# Reviewing a nanobody against the helix-and-strand face of a NIPSNAP domain protein

## The surface under the binder

The binder covers a mostly greasy patch made of helix and strand, with one acidic residue standing out in it. The target is a NIPSNAP domain-containing protein from Sphingomonadaceae, and the sequence used may be a single domain of it. The binder is a nanobody of 120 residues. Both chains are numbered sequentially from their first residue, so the positions do not follow an antibody numbering scheme.

Target sequence: MAYFIYTEVTLKLGKMPEYAAMMRELAPYMARNGWTLIQALQPVTGDFSKLIHVWELAEFADVERGLAACATPEGQAILAPMADLVAAESITIMARTDYI

Starting nanobody: QVQLQESGGGLVQPGGSLRLSCAASGLGNSIGVVSWYRQAPGKERELVATTGLRSDYIQYADSVKGRFTISRDNAKNTVSLQMNSLKPEDTAVYYCNLWALIGNRLKPYWGQGTQVTVSS

Co-folded model of the target and the binder:
Amino acid sequence: MAYFIYTEVTLKLGKMPEYAAMMRELAPYMARNGWTLIQALQPVTGDFSKLIHVWELAEFADVERGLAACATPEGQAILAPMADLVAAESITIMARTDYI
Amino acid sequence: QVQLQESGGGLVQPGGSLRLSCAASGLGNSIGVVSWYRQAPGKERELVATTGLRSDYIQYADSVKGRFTISRDNAKNTVSLQMNSLKPEDTAVYYCNLWALIGNRLKPYWGQGTQVTVSS
Repeated sequence: MAYFIYTEVTLKLGKMPEYAAMMRELAPYMARNGWTLIQALQPVTGDFSKLIHVWELAEFADVERGLAACATPEGQAILAPMADLVAAESITIMARTDYI
Repeated sequence: QVQLQESGGGLVQPGGSLRLSCAASGLGNSIGVVSWYRQAPGKERELVATTGLRSDYIQYADSVKGRFTISRDNAKNTVSLQMNSLKPEDTAVYYCNLWALIGNRLKPYWGQGTQVTVSS
């Protein structure tokens, strides 16, 4: 059964280039650890500081496998810029509905 | 509100054993991972072992495989590190680290550390 990590990121003003560079390292790293980035969306209307990421996980146990990847020295090094780039982040674990 | 407290450090001779404990308060039944790190004076902090809180995920650094065992007791919200066949190179301050999803936020939490000294 597939699970999803829905992430809202509030980016600090003017930080998209640096954030994109970090994400180009983070996404492949997380994919090796069970978190596949399937959507990375920016607003066309609304609050232009918000980004949406959707990560796909093959099973619920992959939630903690990916969290463990964040805890490693490699994960910590990739994530080091986050405090300078991101004002807020919200994370929700989701599953597919059955109505589509 | 989430707090981590390490215990069980001390002085031990080479070949000896110690058991470290990491007690978590304010955690509940959160999804997350607990890792043990160590840092010797003048060296970088080194990952030692990791366990999942709700999964069977366990990993060890190559330098401690076969000598150290990480385990958890969910009823007590504790994670332990059994350290056997200790060597002088294991001398360090050992830190408990938590990455947990609490509400809708993922944050790291660190304990204050417990000293392990392996010396004759």

On the target, the helical part of the site runs from F60 to L79 and includes V63, E64, L67, A68, C70, A71, P73 and Q76. Beside it lies a strand, E89 to I93, which offers I91 and I93 as greasy contacts and S90 as a polar one. In the starting model, the binder's CDR1 and CDR2 gathered around target E64. Binder G32, L53, R54 and S55 all hydrogen-bonded to it through their backbones, and S55 added a further hydrogen bond. The binder's CDR3 covered the rest, with W99 on the helix, L101 and N104 on the strand, and L106 between the two.

Structures and outcomes alike were calculated, the outcomes from interface scores; nothing here was measured at the bench. Each variant below was built on the incumbent, the best design at that point, and compared with it.

## CDR2 beside E64, and the CDR3 ridge

The first variant carried G52A, in CDR2. Introduced into the binder, the mutation gave a predicted affinity that was improved. G52 had made only marginal contact with target E64, whereas A52 rested against it. Elsewhere, binder Y37 gained a hydrogen bond to target Q76, while S55 lost its packing against E64. The likely reason is size: a methyl group adds a little contact where glycine has no side chain to offer. A52 was carried forward in the new incumbent.

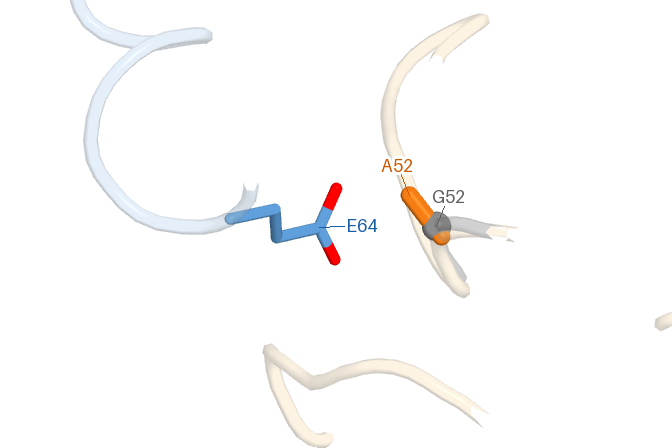
Close-up of G52A beside target E64, with the old side chain in gray, the new one in orange and the target residue in blue. Throughout, dashed lines are the polar contacts of just the one model drawn; the text goes by what most predictions agree on, which may be fewer bonds.

The next variant carried W99F, in CDR3. Judged against the incumbent, its modelled hold on the target was neither firmer nor looser. W99 had sat on target C70 and A71; F99 kept both and also reached L67. Binder I31 picked up I93, while V33 lost L67 and Y37 lost its bond to Q76. Both side chains are aromatic and greasy, which probably explains why the exchange was tolerated here. The incumbent kept W99.

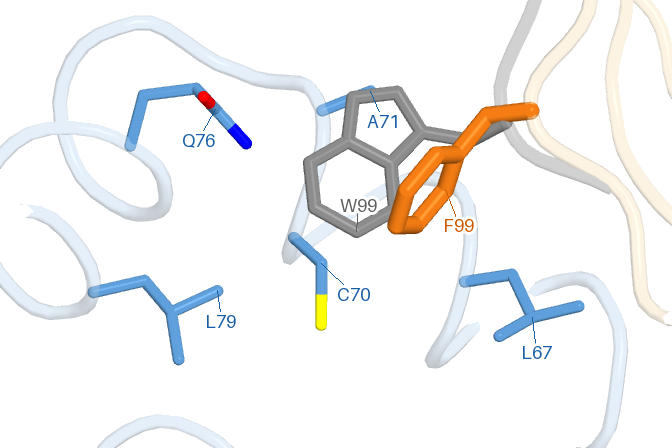
Close-up of W99F, with target residues L67, C70, A71, Q76 and L79.

L106M followed, also in CDR3, where the side chain bridges helix and strand. Against the target, the variant was predicted to perform worse than the incumbent. L106 and M106 touched the same two target residues, L67 and I91. W99 gained contact with L67, but Y37 lost its bond to Q76 and L47 its contact with P73. Methionine is longer and more flexible than leucine, so it may have filled the same space less well. L106 stayed.

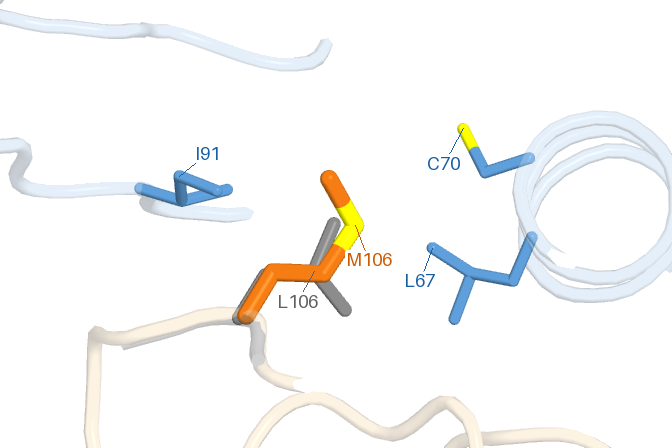
Close-up of L106M, with target residues L67, C70 and I91.

P108N tested a position near the end of CDR3. Introduced into the binder, it gave an affinity that was, by prediction, conserved. Neither P108 nor N108 had a steady contact with the target. A few contacts fell away elsewhere: I31 with V63, Y37 with Q76, and W99 with C70. A residue that does not touch the target would be expected to matter little, and this one seemed to fit that picture. The incumbent was unchanged.

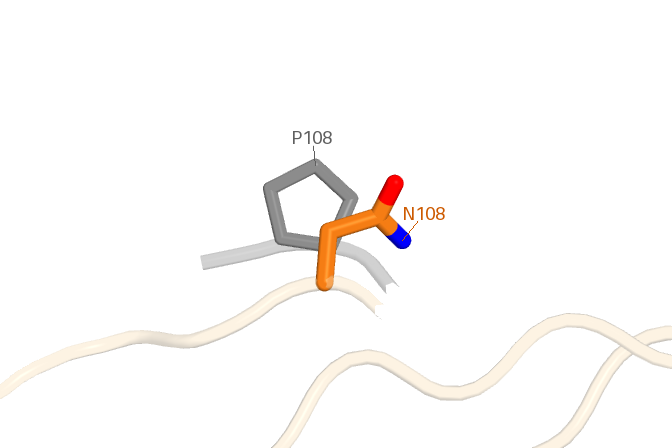
Close-up of P108N, where no target residue is close enough to be drawn.

## Position 57 and the strand contact at 104

Y57F removed the hydroxyl group from a CDR2 tyrosine. Judged against the incumbent, the variant's hold on the target was predicted to be looser. Y57 had lain against target R65 and A68; F57 kept only A68. Y37 also lost its bond to Q76, and L47 its contact with P73. Phenylalanine has no polar group to offer a charged arginine, which may be why it served less well. Y57 was retained.

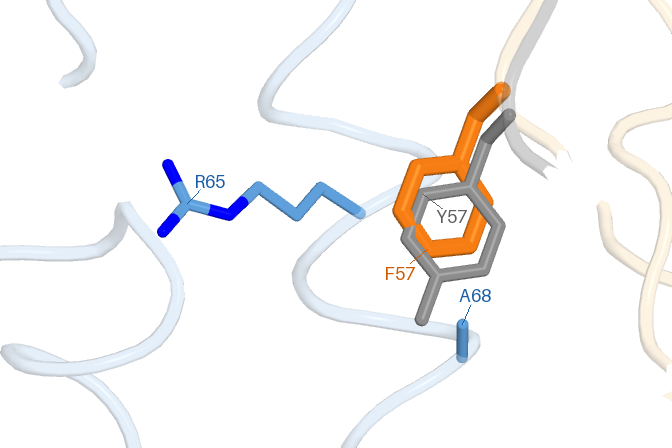
Close-up of Y57F, with target residues R65 and A68.

N104I replaced a polar CDR3 side chain with a greasy one, opposite the target's strand. Against the target, the variant was modelled as performing worse than the incumbent. The backbone-to-backbone hydrogen bond between position 104 and target I91 survived, but the side chain moved from I91 to S90. The side chain of binder R105 gained a hydrogen bond to the backbone of E89, and Y37 lost its bond to Q76. Isoleucine cannot hydrogen-bond through its side chain, a probable handicap beside a serine. N104 stayed in place.

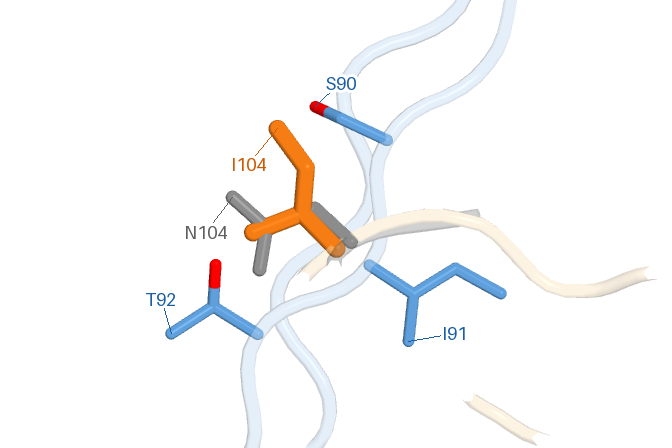
Close-up of N104I, with target residues S90, I91 and T92.

Y57D returned to CDR2 with an acid in place of the aromatic ring. Introduced into the binder, the mutation gave a computed affinity that was conserved. The tyrosine's contacts with R65 and A68 gave way to a salt bridge between D57 and R65. Opposite charges attract, and that attraction plausibly made up for the lost packing. With no gain predicted, the incumbent kept Y57.

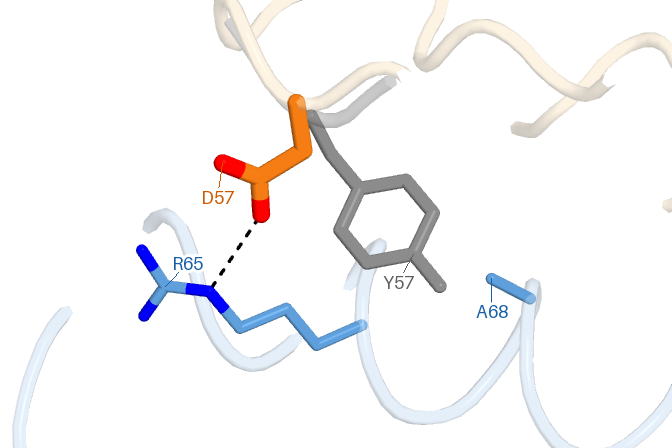
Close-up of Y57D, with target residues R65 and A68.

N104H put a larger polar side chain on the strand contact. Judged against the incumbent, the variant's expected hold on the target was neither firmer nor looser. H104 kept the backbone pairing with I91 and lay against S90. Its side chain added hydrogen bonds to the backbone of I91 and to T92. Histidine, like asparagine, is polar, which suits this stretch of strand, but the contacts do not explain why the extra bonds brought no predicted gain. N104 remained.

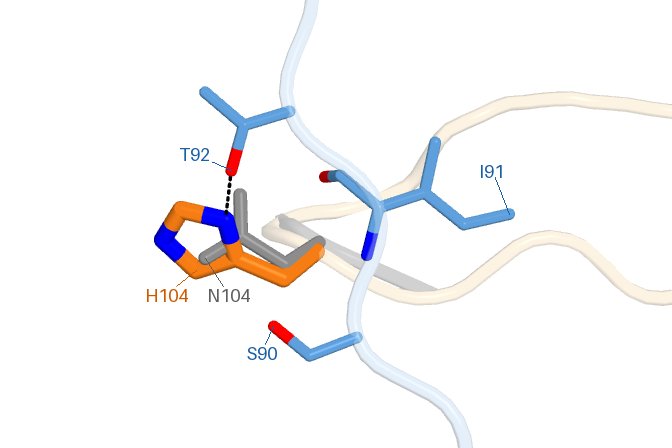
Close-up of N104H, with target residues S90, I91 and T92.

Y57W enlarged the aromatic side chain in CDR2. Against the target, the variant was predicted to perform worse than the incumbent. W57 touched R65 and A68, just as Y57 had, and the only listed loss was the bond between Y37 and Q76. That loss is weak evidence, because the same bond also vanished in W99F and P108N, which held level. Tryptophan's extra bulk may simply have suited the site less well than tyrosine. Y57 was kept again.

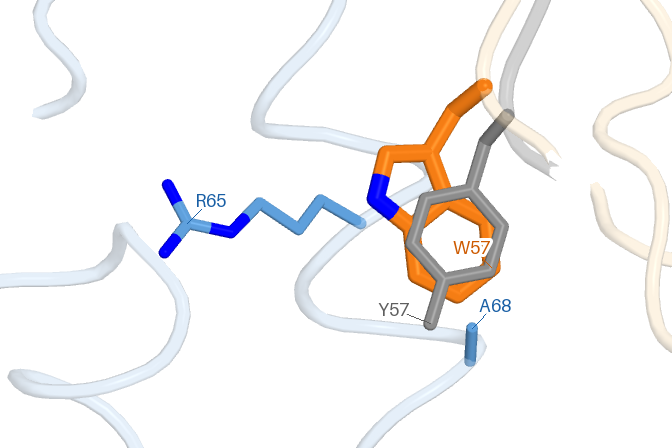
Close-up of Y57W, with target residues R65 and A68.

## The loops around E64

G32R placed a long, charged side chain in CDR1. Introduced into the binder, it gave an affinity that was, by prediction, severely compromised, a large drop. G32 had held E64 through a backbone hydrogen bond. For R32 the model offered no placement that could be trusted, so its new contacts cannot be read. Arginine's charge is opposite to that of E64, yet its size was probably the greater problem where a bare glycine had fitted. G32 stayed.

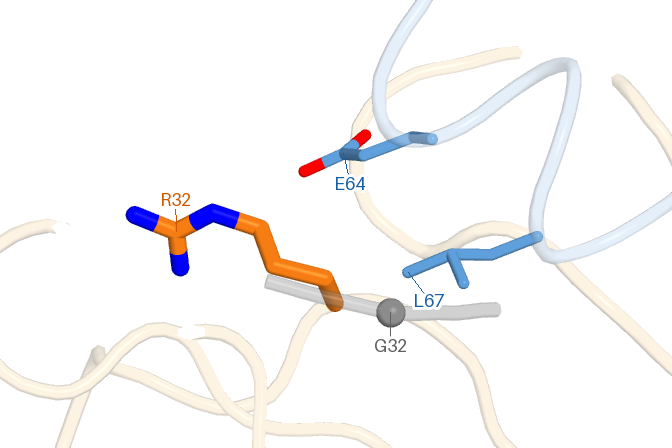
Close-up of G32R, with target residues E64 and L67.

L53W changed a CDR2 residue whose backbone hydrogen-bonds to E64. Judged against the incumbent, the variant's modelled hold on the target was looser. The backbone bond itself was intact. The losses were elsewhere: Y37 with Q76, and L47 with T72. Neither L53 nor W53 showed a side-chain contact with the target, so the contacts give no direct reason; the much larger side chain may have been harder to accommodate. L53 was retained.

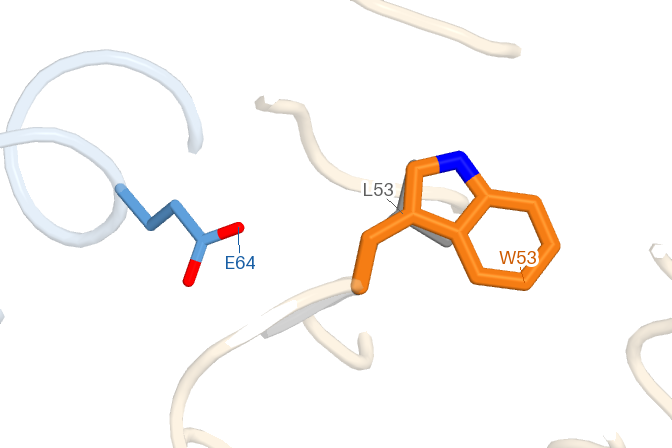
Close-up of L53W, with target residue E64.

I31L swapped one greasy CDR1 side chain for its isomer. Against the target, the variant was predicted to perform better than the incumbent. I31 and L31 touched the same residues, F60, V63 and E64, and no other contact changed. The contact list therefore does not account for the gain. The two side chains have the same atoms in different shapes, so a closer fit is a reasonable guess. L31 joined A52 in the new incumbent.

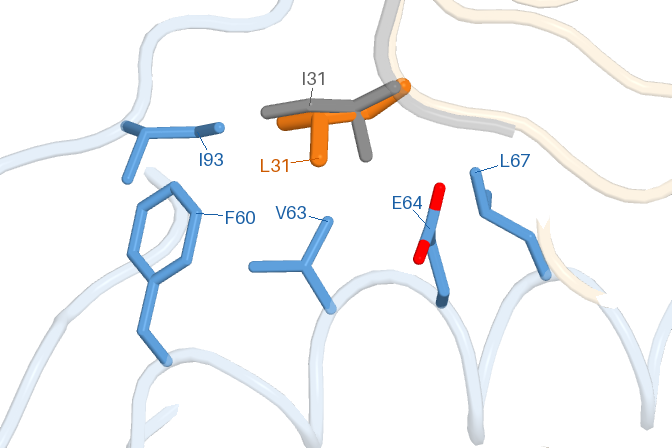
Close-up of I31L, with target residues F60, V63, E64, L67 and I93.

## CDR3 across helix and strand, and CDR2 again

L101I made the reverse swap in CDR3. Introduced into the binder, the mutation gave a predicted affinity that was improved. L101 had rested on the strand residues I91 and I93; I101 kept I91 but exchanged I93 for L67 on the helix. The new shape may have let the side chain sit better between helix and strand. I101 was carried forward with A52 and L31.

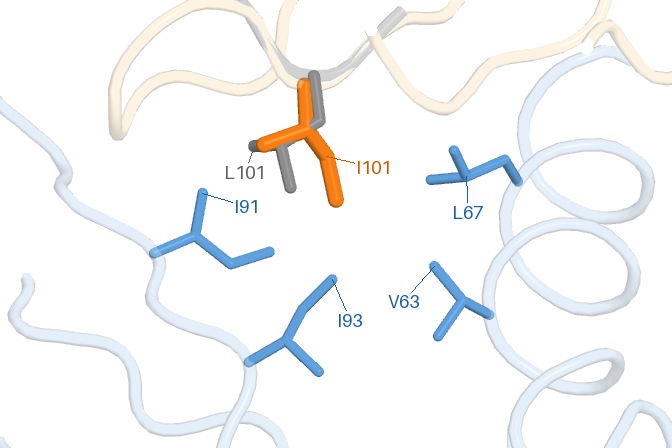
Close-up of L101I, with target residues V63, L67, I91 and I93.

R105K kept the positive charge in CDR3 but shortened the side chain. Judged against the incumbent, the variant's computed hold on the target was neither firmer nor looser. R105 had made only marginal contact with E89 and I91, while the side chain of K105 formed a hydrogen bond to the backbone of E89. Y57 also regained R65. Since the charge was the same, a similar result is unsurprising. R105 stayed.

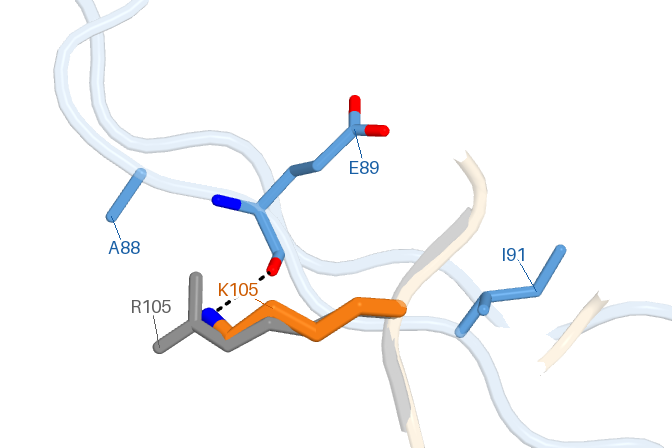
Close-up of R105K, with target residues A88, E89 and I91.

W99F was tried again, now alongside L31 and I101. Against the target, the variant was predicted to perform worse than the incumbent. W99 now covered C70, A71 and L79; F99 held C70 and gained L67, but lost the other two. I101 gained I93, while Y37 lost both P73 and Q76. The smaller ring probably covered less of the helix. In the earlier background, phenylalanine had kept every listed contact of the tryptophan, which fits the milder result there. W99 was kept.

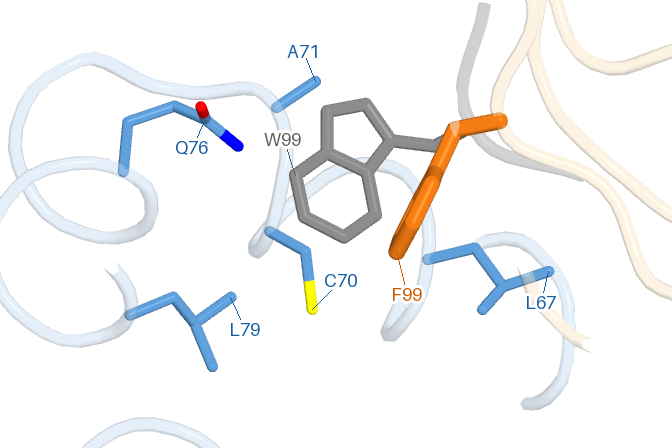
Close-up of W99F in the later background, with target residues L67, C70, A71, Q76 and L79.

L53I went back to the CDR2 leucine. Introduced into the binder, it gave an affinity that was, by prediction, compromised. The backbone hydrogen bond to E64 held, as it had in L53W, and Y57 gained contact with R65, while Y37 lost its bond to Q76. The contacts again leave the result largely unexplained, though isoleucine's different shape may have suited the loop less well. L53 remained.

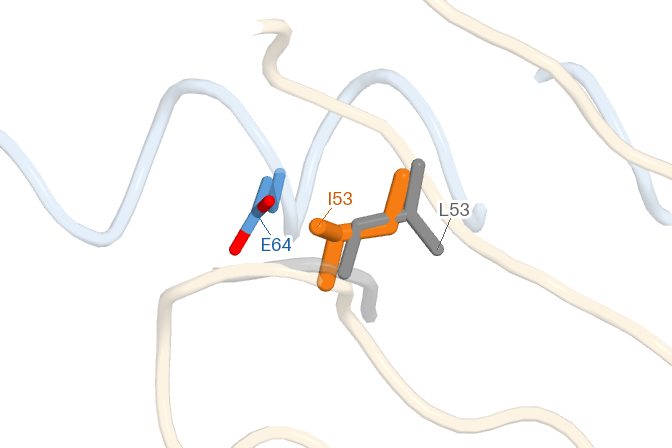
Close-up of L53I, with target residue E64.

N104D exchanged the strand-facing amide for an acid of similar size. Judged against the incumbent, the variant's expected hold on the target was neither firmer nor looser. N104 and D104 made the same contacts: packing against S90 and the backbone pairing with I91. The similar size and polarity probably account for the level result. The incumbent kept N104.

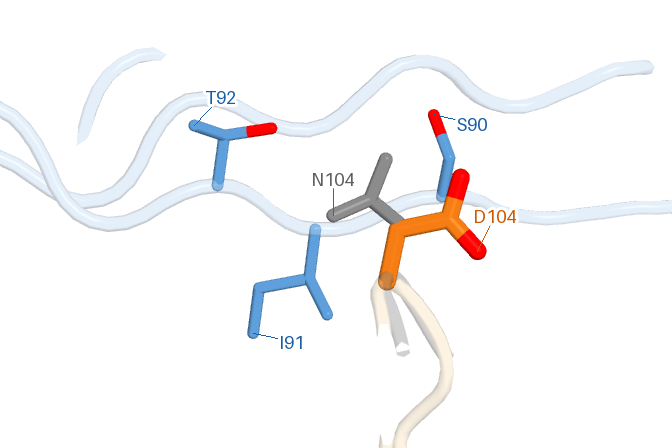
Close-up of N104D, with target residues S90, I91 and T92.

The best design overall was therefore G52A/I31L/L101I, predicted to bind far better than the starting nanobody. Each of the three mutations was predicted to help when it was added, and the modelled interface was a confident one.

Final nanobody: QVQLQESGGGLVQPGGSLRLSCAASGLGNSLGVVSWYRQAPGKERELVATTALRSDYIQYADSVKGRFTISRDNAKNTVSLQMNSLKPEDTAVYYCNLWAIIGNRLKPYWGQGTQVTVSS

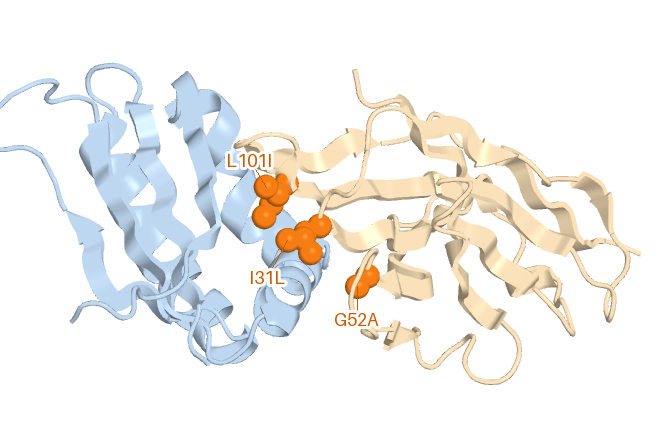
The whole final complex, with the target in pale blue, the binder in pale orange and the side chains that differ from the start as orange spheres.

## What this target wants from a binder

Around target E64, the predictions favored close-fitting loops. Position 32 was best left as glycine, given the large loss with arginine, the only replacement tried. Position 52 favored alanine over glycine, and position 31 leucine over isoleucine. Position 53 favored leucine over both tryptophan and isoleucine, even though its backbone bond to E64 survived each change. S55 also bonded to E64 but was never varied, so its importance remains untested.

Next to target R65, position 57 favored tyrosine, with aspartate an equal alternative through its salt bridge. Phenylalanine and tryptophan were both predicted to be worse, so aromaticity alone was not enough.

On the greasy ground between helix and strand, the predictions favored isoleucine at 101 and leucine at 106, where methionine fell short. Tryptophan was the safer choice at 99: phenylalanine matched it in one background and lost to it in another. Opposite the strand, position 104 favored a polar side chain, with asparagine, aspartate and histidine level and isoleucine worse. Position 105 accepted lysine or arginine, and position 108, which lay off the target, tolerated asparagine.

What to avoid, on these predictions, is bulk at 32, a greasy side chain at 104, and the assumption that similar contacts mean similar affinity. Small changes of shape at 31, 53 and 106 shifted the predicted outcome while leaving that residue's own listed contacts the same.